# Tuning a nanobody against the bacterial ribonuclease P protein

The target was the protein component of bacterial ribonuclease P, the enzyme that trims the 5′ leader from precursor tRNA. The site was a patch of β-strands bordered by helices and loops.

Target sequence: MAGTGRFTKSDKLLSRAQFDAVFARKQSVGDRRLTLFFAPNQAGQPRLGLVVSTAFGNAVKRNLFKRRLREIFRRHRALLGAVDVIAMPARHGEARSAGHAELEQSWLALCVKASARGSN

Starting nanobody: EVQLLESGGGLVQPGGSLRLSCAASGRISSFIFMAWFRQAPGKERELVSEIISGSFTNYADSVKGRFTISRDNSKNTLYLQMNSLKPEDTAVYYCNAARYIRGDLRDYWGQGTLVTVSS

A model of the two together, with the target as the first chain:
């Protein structure tokens, strides 16, 4: 039980190359609130990238979404292996109206789906 | 630089079918989203259907079971098969694609093709 709540720079996708590598794997899961893209990594720990377009909302709404997803990631880090995950609001459905609890529920369900798909 | 060109719109009677095509100038396998949107007169543009890279298709509730989105990578073309058309489906239909470039999600839009469903 590695219960550290620490979140470091190494927990984040920071470079364009890292984002490009995840998208190039063409592996995704989604529901009415979230879309997740994922790829295996060599870092030995999960990492999170966030992409929120201006079509989602103003800067306040976009930053709130990002903040919520970072907290959800930190809290449930143990559900993930050595994968890079890019999270985005779903372009269809309820992403704009989703609160923290709804986003967390989506995250948990989608992580289960991603694991069940095998070679993700 | 990416260009999307829709075709296949027209006038059709209720209950009829149409197949829309969207030819892309770039490789469609490079897009993480490809989609059809529509806009009826006086209404906001709405998502009709989308393909998300990796596994998903999504449909608006109003078209589910009647419309089918698909793509053919060898022809670099996105399709929308529309069956059991209703007057409510009358709209300009737009092809949309998006890819991740330079830290941003970049959208591309076609000029639209008109679909009219009228008795």

Residues are numbered sequentially along each chain, not by an antibody scheme. The target offered a hydrophobic surface (F19, F23, F37, V51 and M88) and a loop bearing R91 and H92, and the nanobody met the site with all three binding loops, CDR1 to CDR3. Each mutant was made from the incumbent, the best design so far, and compared with it. Every structure and outcome here was computed, and none was measured at the bench.

1. G54P+S55T altered CDR2, where G54 had no stable contact and S55 grazed target S28 and R117. Computed binding went down sharply, and the starting design stayed. No reliable pose emerged, so contacts could not explain the loss, though proline may have forced an unsuitable backbone shape on the loop.

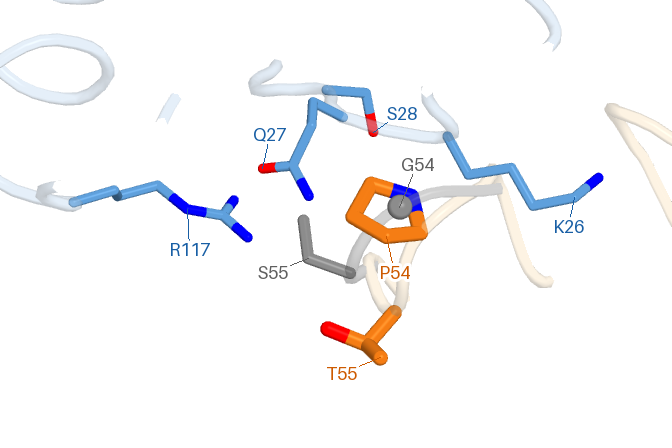
G54P+S55T overlaid on the incumbent's pose near target K26, S28 and R117, with old side chains gray, new ones orange and target residues blue. Dashes in these pictures mark polar contacts in a single prediction; the text follows the consensus of the predictions, so the two can differ.

2. F33L+L105F changed a CDR1 ring lying against target F37, M88 and R91, and a CDR3 leucine brushing target V51 and M88. The mutant ranked lower and was dropped. L33 kept only M88, while F105 settled on V51. Binder Y100 lost that valine, and binder D107 lost its salt bridge to R91. The new ring probably could not compensate for the missing one.

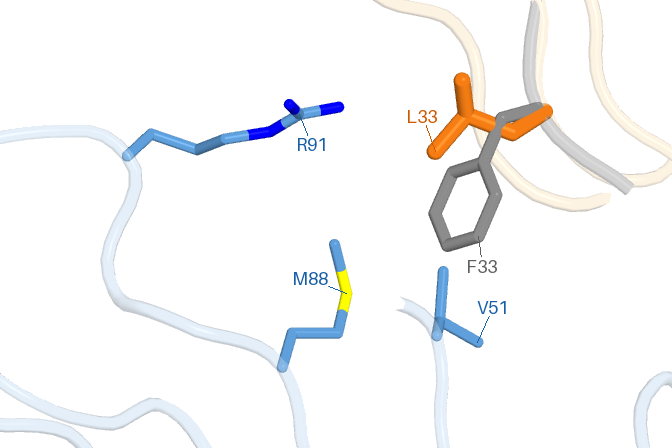
F33L near target V51, M88 and R91, with the incumbent overlaid on the mutant's pose.

3. E50I+S53T replaced two CDR2 residues: E50, salt-bridged to target R91, and S53, lightly touching target K26 and F37. This pair was expected to hurt badly and was discarded. The complex could not be placed with confidence. Putting a hydrocarbon where an acid had balanced the arginine was a plausible cause, though the threonine may have contributed.

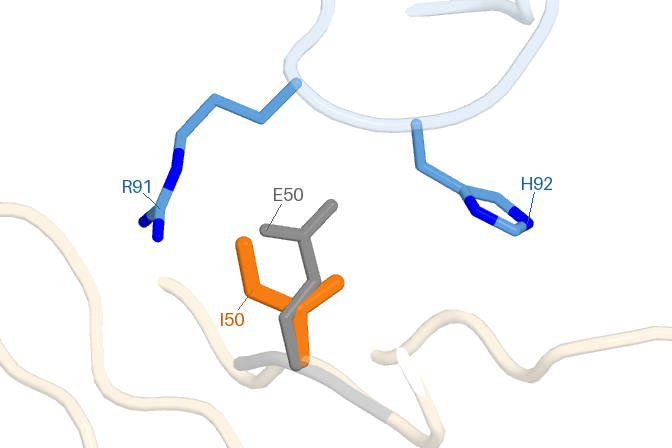
E50I overlaid on the incumbent's pose beside target R91 and H92.

4. S53N+F56R changed the same serine and a CDR2 phenylalanine resting on target S28 and V29. Computed binding went up, making this the incumbent. N53 hydrogen-bonded to the backbone of target F23 and leaned on K26, while R56 lay along target V29 and G30. Binder Y59 also gained a backbone hydrogen bond with target H92. Asparagine's longer amide probably reached a partner that serine could not, but either replacement could have supplied the gain.

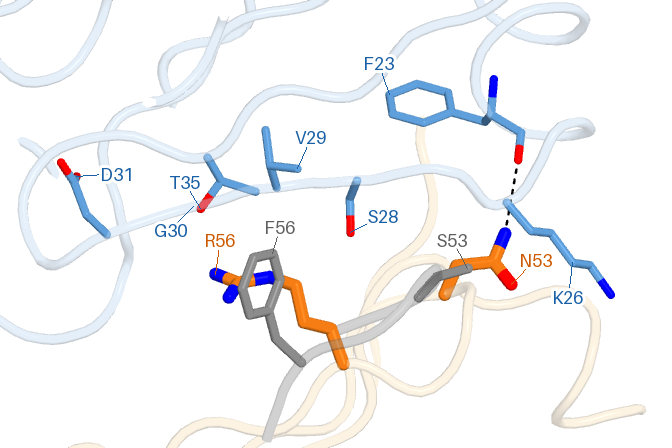
S53N+F56R with target F23, K26, S28, V29 and G30.

5. F33Y+A35D+I101P+D104I spanned CDR1 and CDR3. F33 sat against target M88 and R91, A35 grazed R91, I101 had no regular partner, and D104 grazed target S53. The combination ranked lower and was set aside. Y33 kept the ring's contacts, and P101 and I104 only brushed target R16 and T54, respectively. D35 formed a salt bridge with R91, but binder E50 lost its own and Y59 lost its bond to target H92. The new acid may simply have displaced the old one.

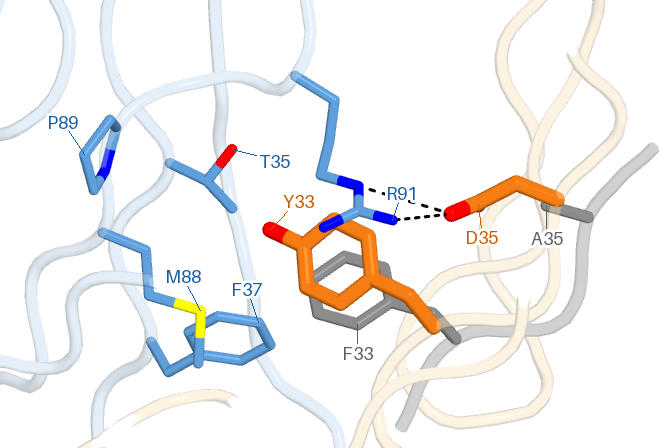
F33Y+A35D with target F37, M88 and R91.

6. I32M+I52A replaced two isoleucines that both pressed on target F37, with I32 in CDR1 also touching target F23. Predicted affinity fell steeply, so neither replacement was kept. There was no trustworthy pose to inspect, but a flexible methionine and a tiny alanine may have covered those rings poorly.

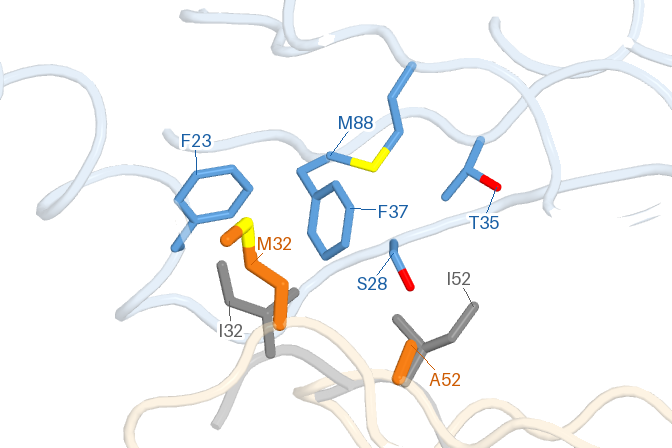
I32M+I52A with target F23, F37 and M88.

7. S29G+Y100W changed a CDR1 serine with no lasting contact and a CDR3 tyrosine nestled against target R16, F19, F23 and V51. Computed binding was essentially unchanged, and the incumbent stayed. G29 remained uninvolved, and W100 kept all the tyrosine's partners except R16. This hydrophobic patch apparently accepted either large aromatic ring.

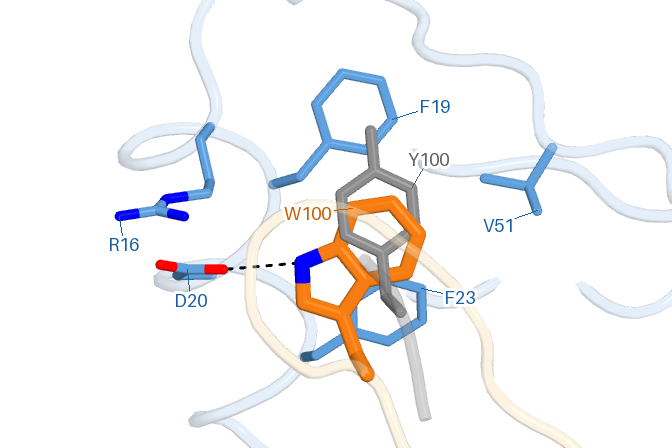
Y100W with target R16, F19, F23 and V51.

8. F33W+A35G+Y59N+L105Y involved all three loops. F33 lay on target M88 and R91, A35 grazed R91, Y59 had its backbone bond with target H92, and L105 brushed target V51 and M88. The set was expected to reduce affinity and was not kept. Y105 contacted target V51, S53, M88 and R91, hydrogen-bonding to the arginine. However, W33 kept only R91, G35 and N59 made no stable contact, and binder I32 and L47 lost target F37 and H92, respectively. The scattered losses seemed to outweigh one well-connected side chain.

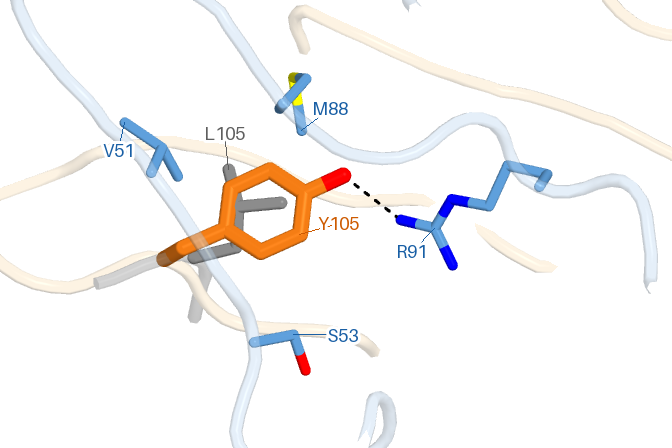
L105Y with target V51, S53, M88 and R91.

9. I28L+I32L exchanged isomers in CDR1, where I28 had no consistent contact and I32 rested on target F23 and F37. The mutant ranked higher and became the incumbent. L28 stayed out of the interface, while L32 kept both rings and added target M88. The binder's own framework F37 met target R91 and binder N53 gained a backbone hydrogen bond with target K26, although Y59 lost its bond. Leucine's different branching may have fitted better at position 32, but an indirect effect of L28 remained possible.

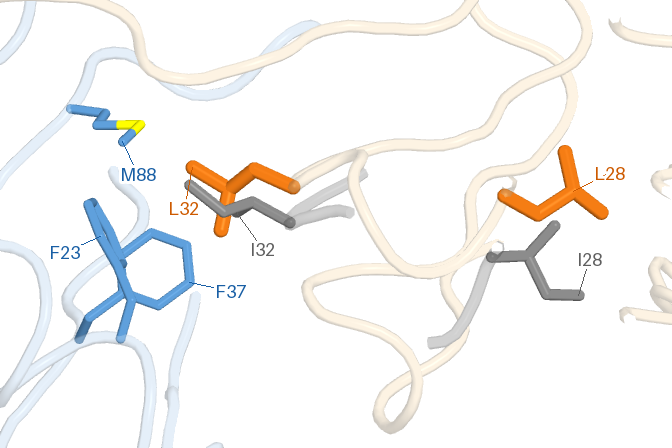
I28L+I32L with target F23, F37 and M88.

10. In M34V+I52V+G54D+R106Q, only I52 had an established partner, target F37. These replacements were expected to help, and all four were carried forward. V52 still touched that ring, and V34 and Q106 made no regular contact. D54 lay against target K26 and hydrogen-bonded to both the backbone and side chain of target S28, while binder N53 lost its backbone bond with K26. A short acid suits a serine hydroxyl and a nearby lysine, making D54 a likely contributor, though it was not tested alone.

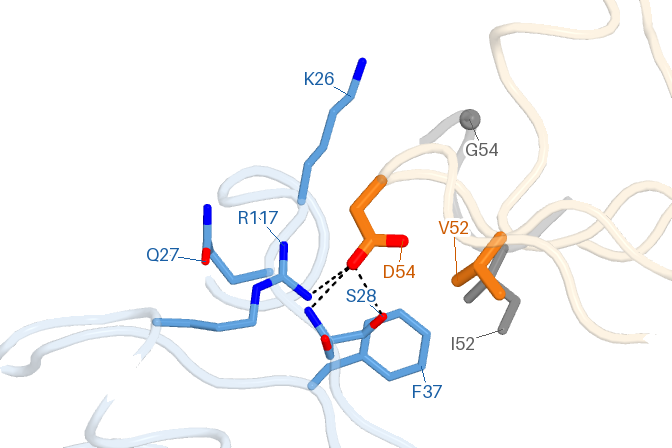
I52V+G54D with target K26, S28 and F37.

11. D104E+L105W enlarged two CDR3 residues. D104 skimmed the target from V51 to T54, and L105 rested on target S53. Computed binding went down, leaving the incumbent in place. E104 found no stable partner, while W105 spread over target V51, S53 and M88. Binder D107 lost its salt bridge to target R91, perhaps because the bulky indole shifted the loop.

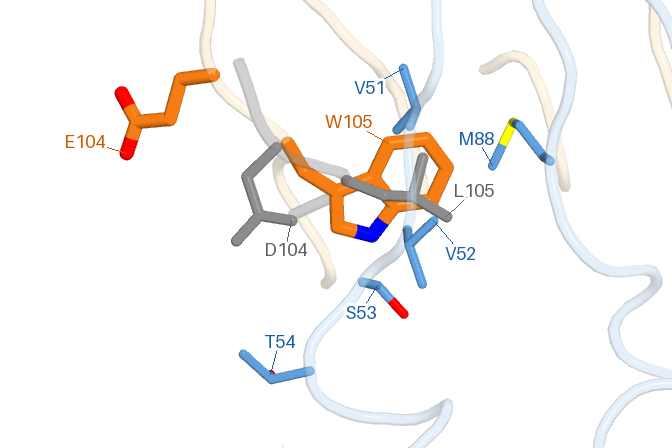
D104E+L105W with target V51, S53, T54 and M88.

12. D54I+R56S+N58D+Y100P reworked CDR2 and CDR3. D54 engaged target K26 and S28, R56 engaged target S28 and V29 near the like-charged R117, N58 grazed target H92, and Y100 covered target F19, F23 and V51. The mutant ranked far lower and was discarded. I54 kept only K26, S56 disengaged, P100 kept only F23, and binder N53 lost its bond to the F23 backbone. New hydrogen bonds joined binder D58, N53, G103 and D104 to target H92, S28, V52 and T54, respectively, but apparently could not replace the aromatic packing and the earlier CDR2 bonds.

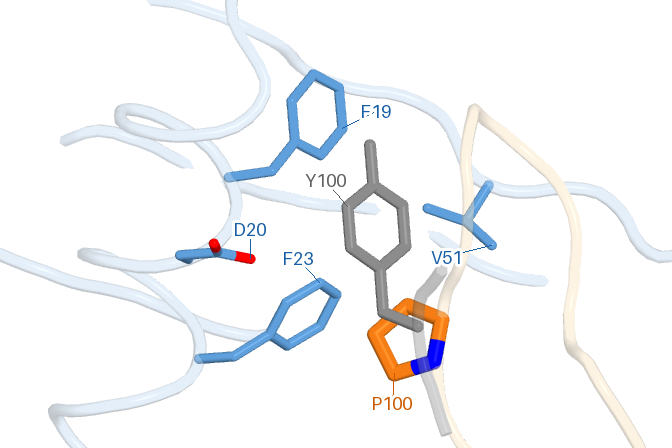
Y100P with target F19, F23 and V51.

13. I101A+L105W changed an isoleucine without a settled contact and the leucine on target S53. The pair was expected to hurt and was dropped. A101 grazed target D20, and W105 lay on target V51 and M88. Binder L32 lost target F37, N53 lost its bond to target F23, and D107 again lost target R91. That repeated loss suggested that tryptophan at 105 disturbed the salt bridge.

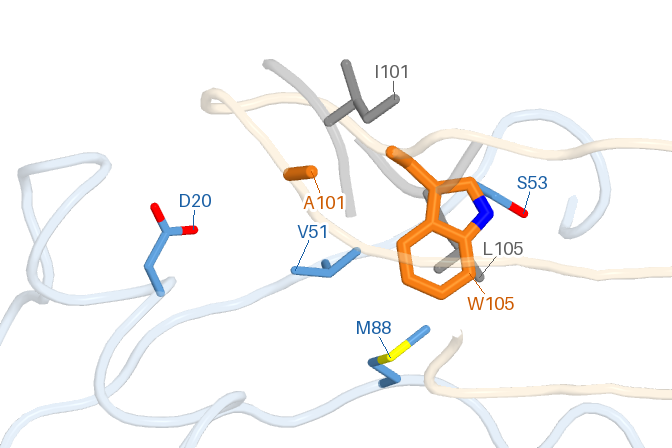
I101A+L105W with target D20, V51, S53 and M88.

14. Y59F+Y100R replaced two tyrosines, one just reaching target H92 and the other covering target F19, F23 and V51. Predicted affinity decreased, so both tyrosines stayed. F59 had no lasting contact, and R100 retained only F19. Binder D107 gained a hydrogen bond to target S53, and R56 was no longer near target R117. A charged, flexible chain was probably a poor substitute for a ring on the hydrophobic patch.

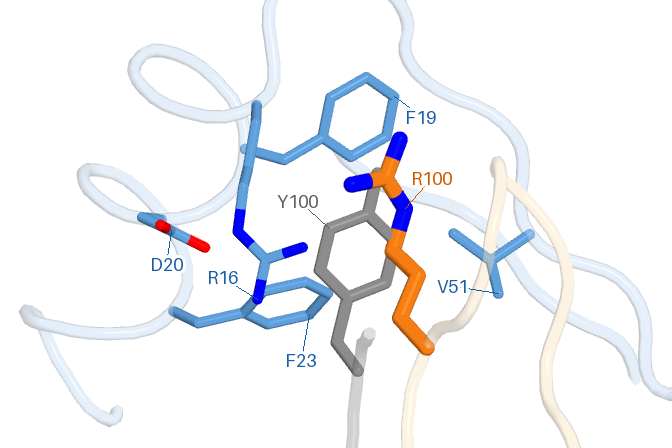
Y100R with target R16, F19, F23 and V51.

15. F33M+A98L+D104Y+L105I altered the ring on target F37, M88 and R91, plus three CDR3 residues: A98 grazing R91, D104 skimming target V51 to T54, and L105 on target S53. Computed binding went far down, and nothing was retained. M33 kept the same partners, L98 brushed M88 and R91, Y104 had no stable contact, and I105 added V51. Binder N53 and D107 lost their links to target F23 and R91, which may have mattered, but the contacts did not clearly explain so large a fall.

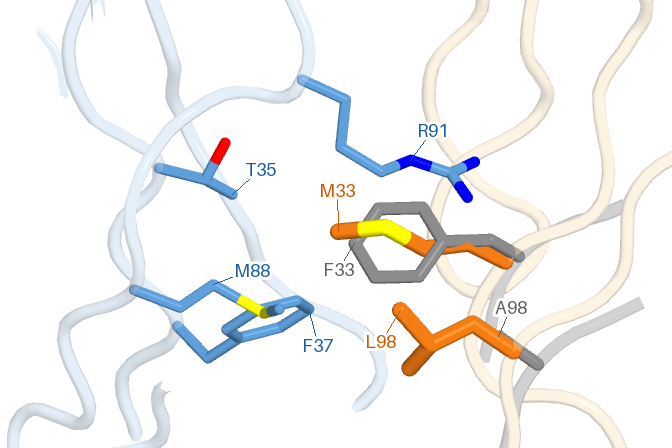
F33M+A98L with target F37, M88 and R91.

16. F33Y+N53S+A98I+L105H revisited F33, A98 and L105, with the same starting contacts, along with N53, which held target F23 and K26. The mutant ranked much lower and was set aside. The nanobody adopted a different pose: Y33 met target S53, binder S53 engaged target D20 and F23, I98 grazed target V52 and T54, and H105 hydrogen-bonded to target L50 and K66. Together the replacements had probably undermined the original fit.

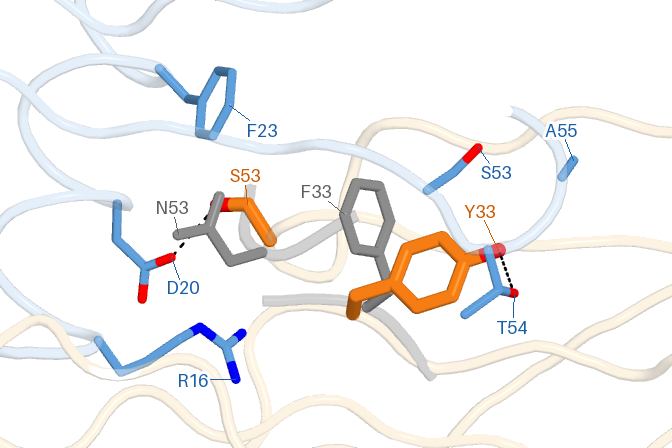
F33Y+N53S near target D20, F23 and S53, with the incumbent overlaid on the mutant's pose.

17. N96P+Y100D changed a CDR3 asparagine hydrogen-bonded to target R91 and the tyrosine on target F19, F23 and V51. This was expected to reduce affinity greatly, and the incumbent stood. Neither new residue held a contact. Binder R56 left target V29 and R117, and framework D61 lost a salt bridge to target R32, although binder L105 and D107 picked up target V51 and S53. Proline lacks asparagine's hydrogen-bonding side chain and aspartate is ill suited to a greasy surface, so both could have contributed.

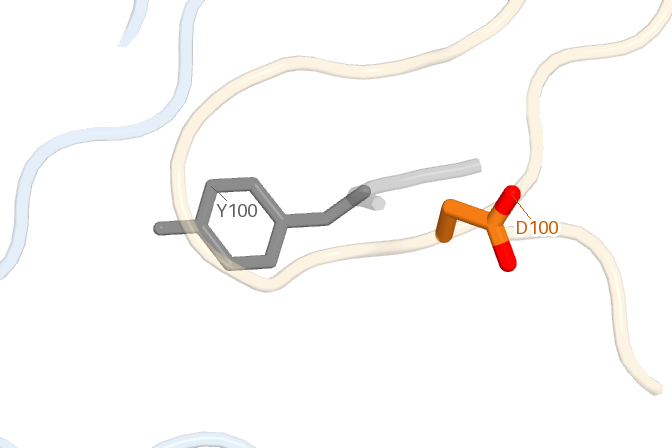
Y100D with the incumbent overlaid on the mutant's pose and no target residues drawn.

18. F33Y+N53Y placed tyrosines where F33 touched target F37, M88 and R91 and where N53 held target F23 and K26. Computed binding dropped steeply, so neither was adopted. Y53 lay against F23 and K26 without the backbone hydrogen bond, and both Y33 and binder L32 lost target F37. Extra bulk seemingly could not stand in for a well-placed amide, and the hydroxyl at 33 may have upset the packing.

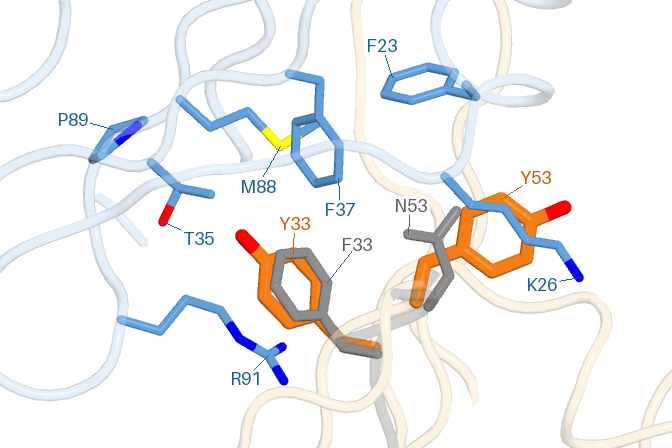
F33Y+N53Y with target F23, K26, F37, M88 and R91.

19. F33M+V52T+N53S+D54E changed those same two residues, together with binder V52 on target F37 and D54 on target K26 and S28. The mutant ranked far below the incumbent and was discarded. M33 kept only target R91, T52 disengaged, binder S53 merely grazed K26, and E54 kept only a side-chain bond to S28. Binder E50 still touched R91 but lost the salt bridge, while D107 gained a bond to target S53. Even conservative replacements appeared costly in combination, where length and polarity had been closely matched.

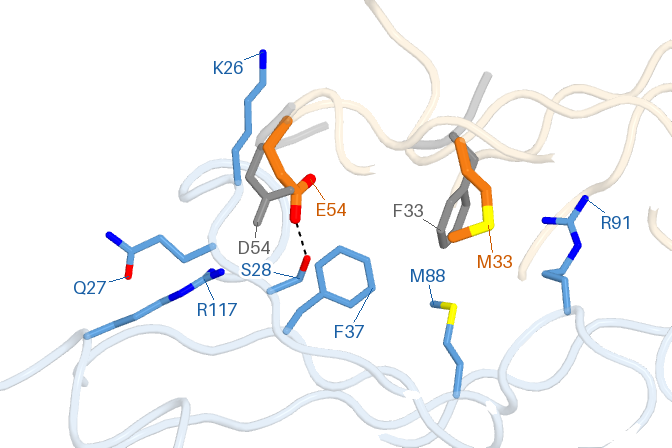
F33M+D54E with target K26, S28, F37, M88 and R91.

The best design overall was mutant 10, which had accumulated I28L+I32L+M34V+I52V+S53N+G54D+F56R+R106Q. It ranked far higher than the start, and its interface was confidently predicted.

Final sequence: EVQLLESGGGLVQPGGSLRLSCAASGRLSSFLFVAWFRQAPGKERELVSEIVNDSRTNYADSVKGRFTISRDNSKNTLYLQMNSLKPEDTAVYYCNAARYIRGDLQDYWGQGTLVTVSS

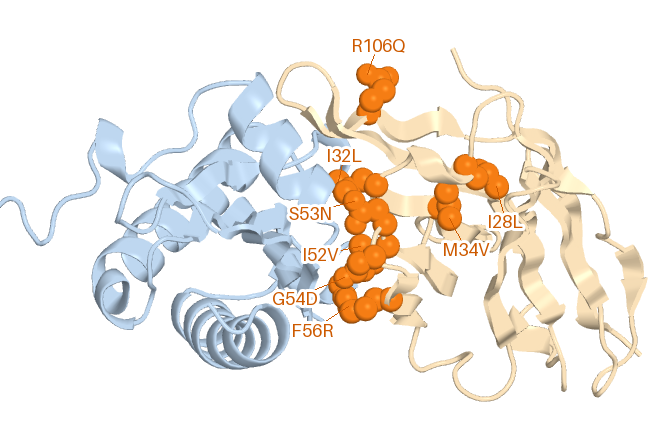
The final complex, with the target pale blue, the binder pale orange and side chains that differ from the start as orange spheres.

Against this target, the predictions favored a hydrophobic center with precisely placed polar groups around it. Binder L32, F33 and V52 covered the surface formed by target F23, F37 and M88, and a large aromatic at 100, tyrosine or tryptophan, covered target F19, F23 and V51. Target R91 was best served by the binder's acids E50 and D107 and amide N96, with F33 and framework F37 and L47 alongside. In CDR2, the preferred set was asparagine at 53 for the target's F23 backbone, aspartate at 54 for its K26 and S28, and arginine at 56 along its S28 and V29.

The predictions disfavored every mutant that replaced binder F33 or L105, removed the aromatic ring at 100, or introduced proline, although these replacements always came with others. They also argued against adding bulk or new bonds at the expense of the existing links to target R91 and the F23 backbone.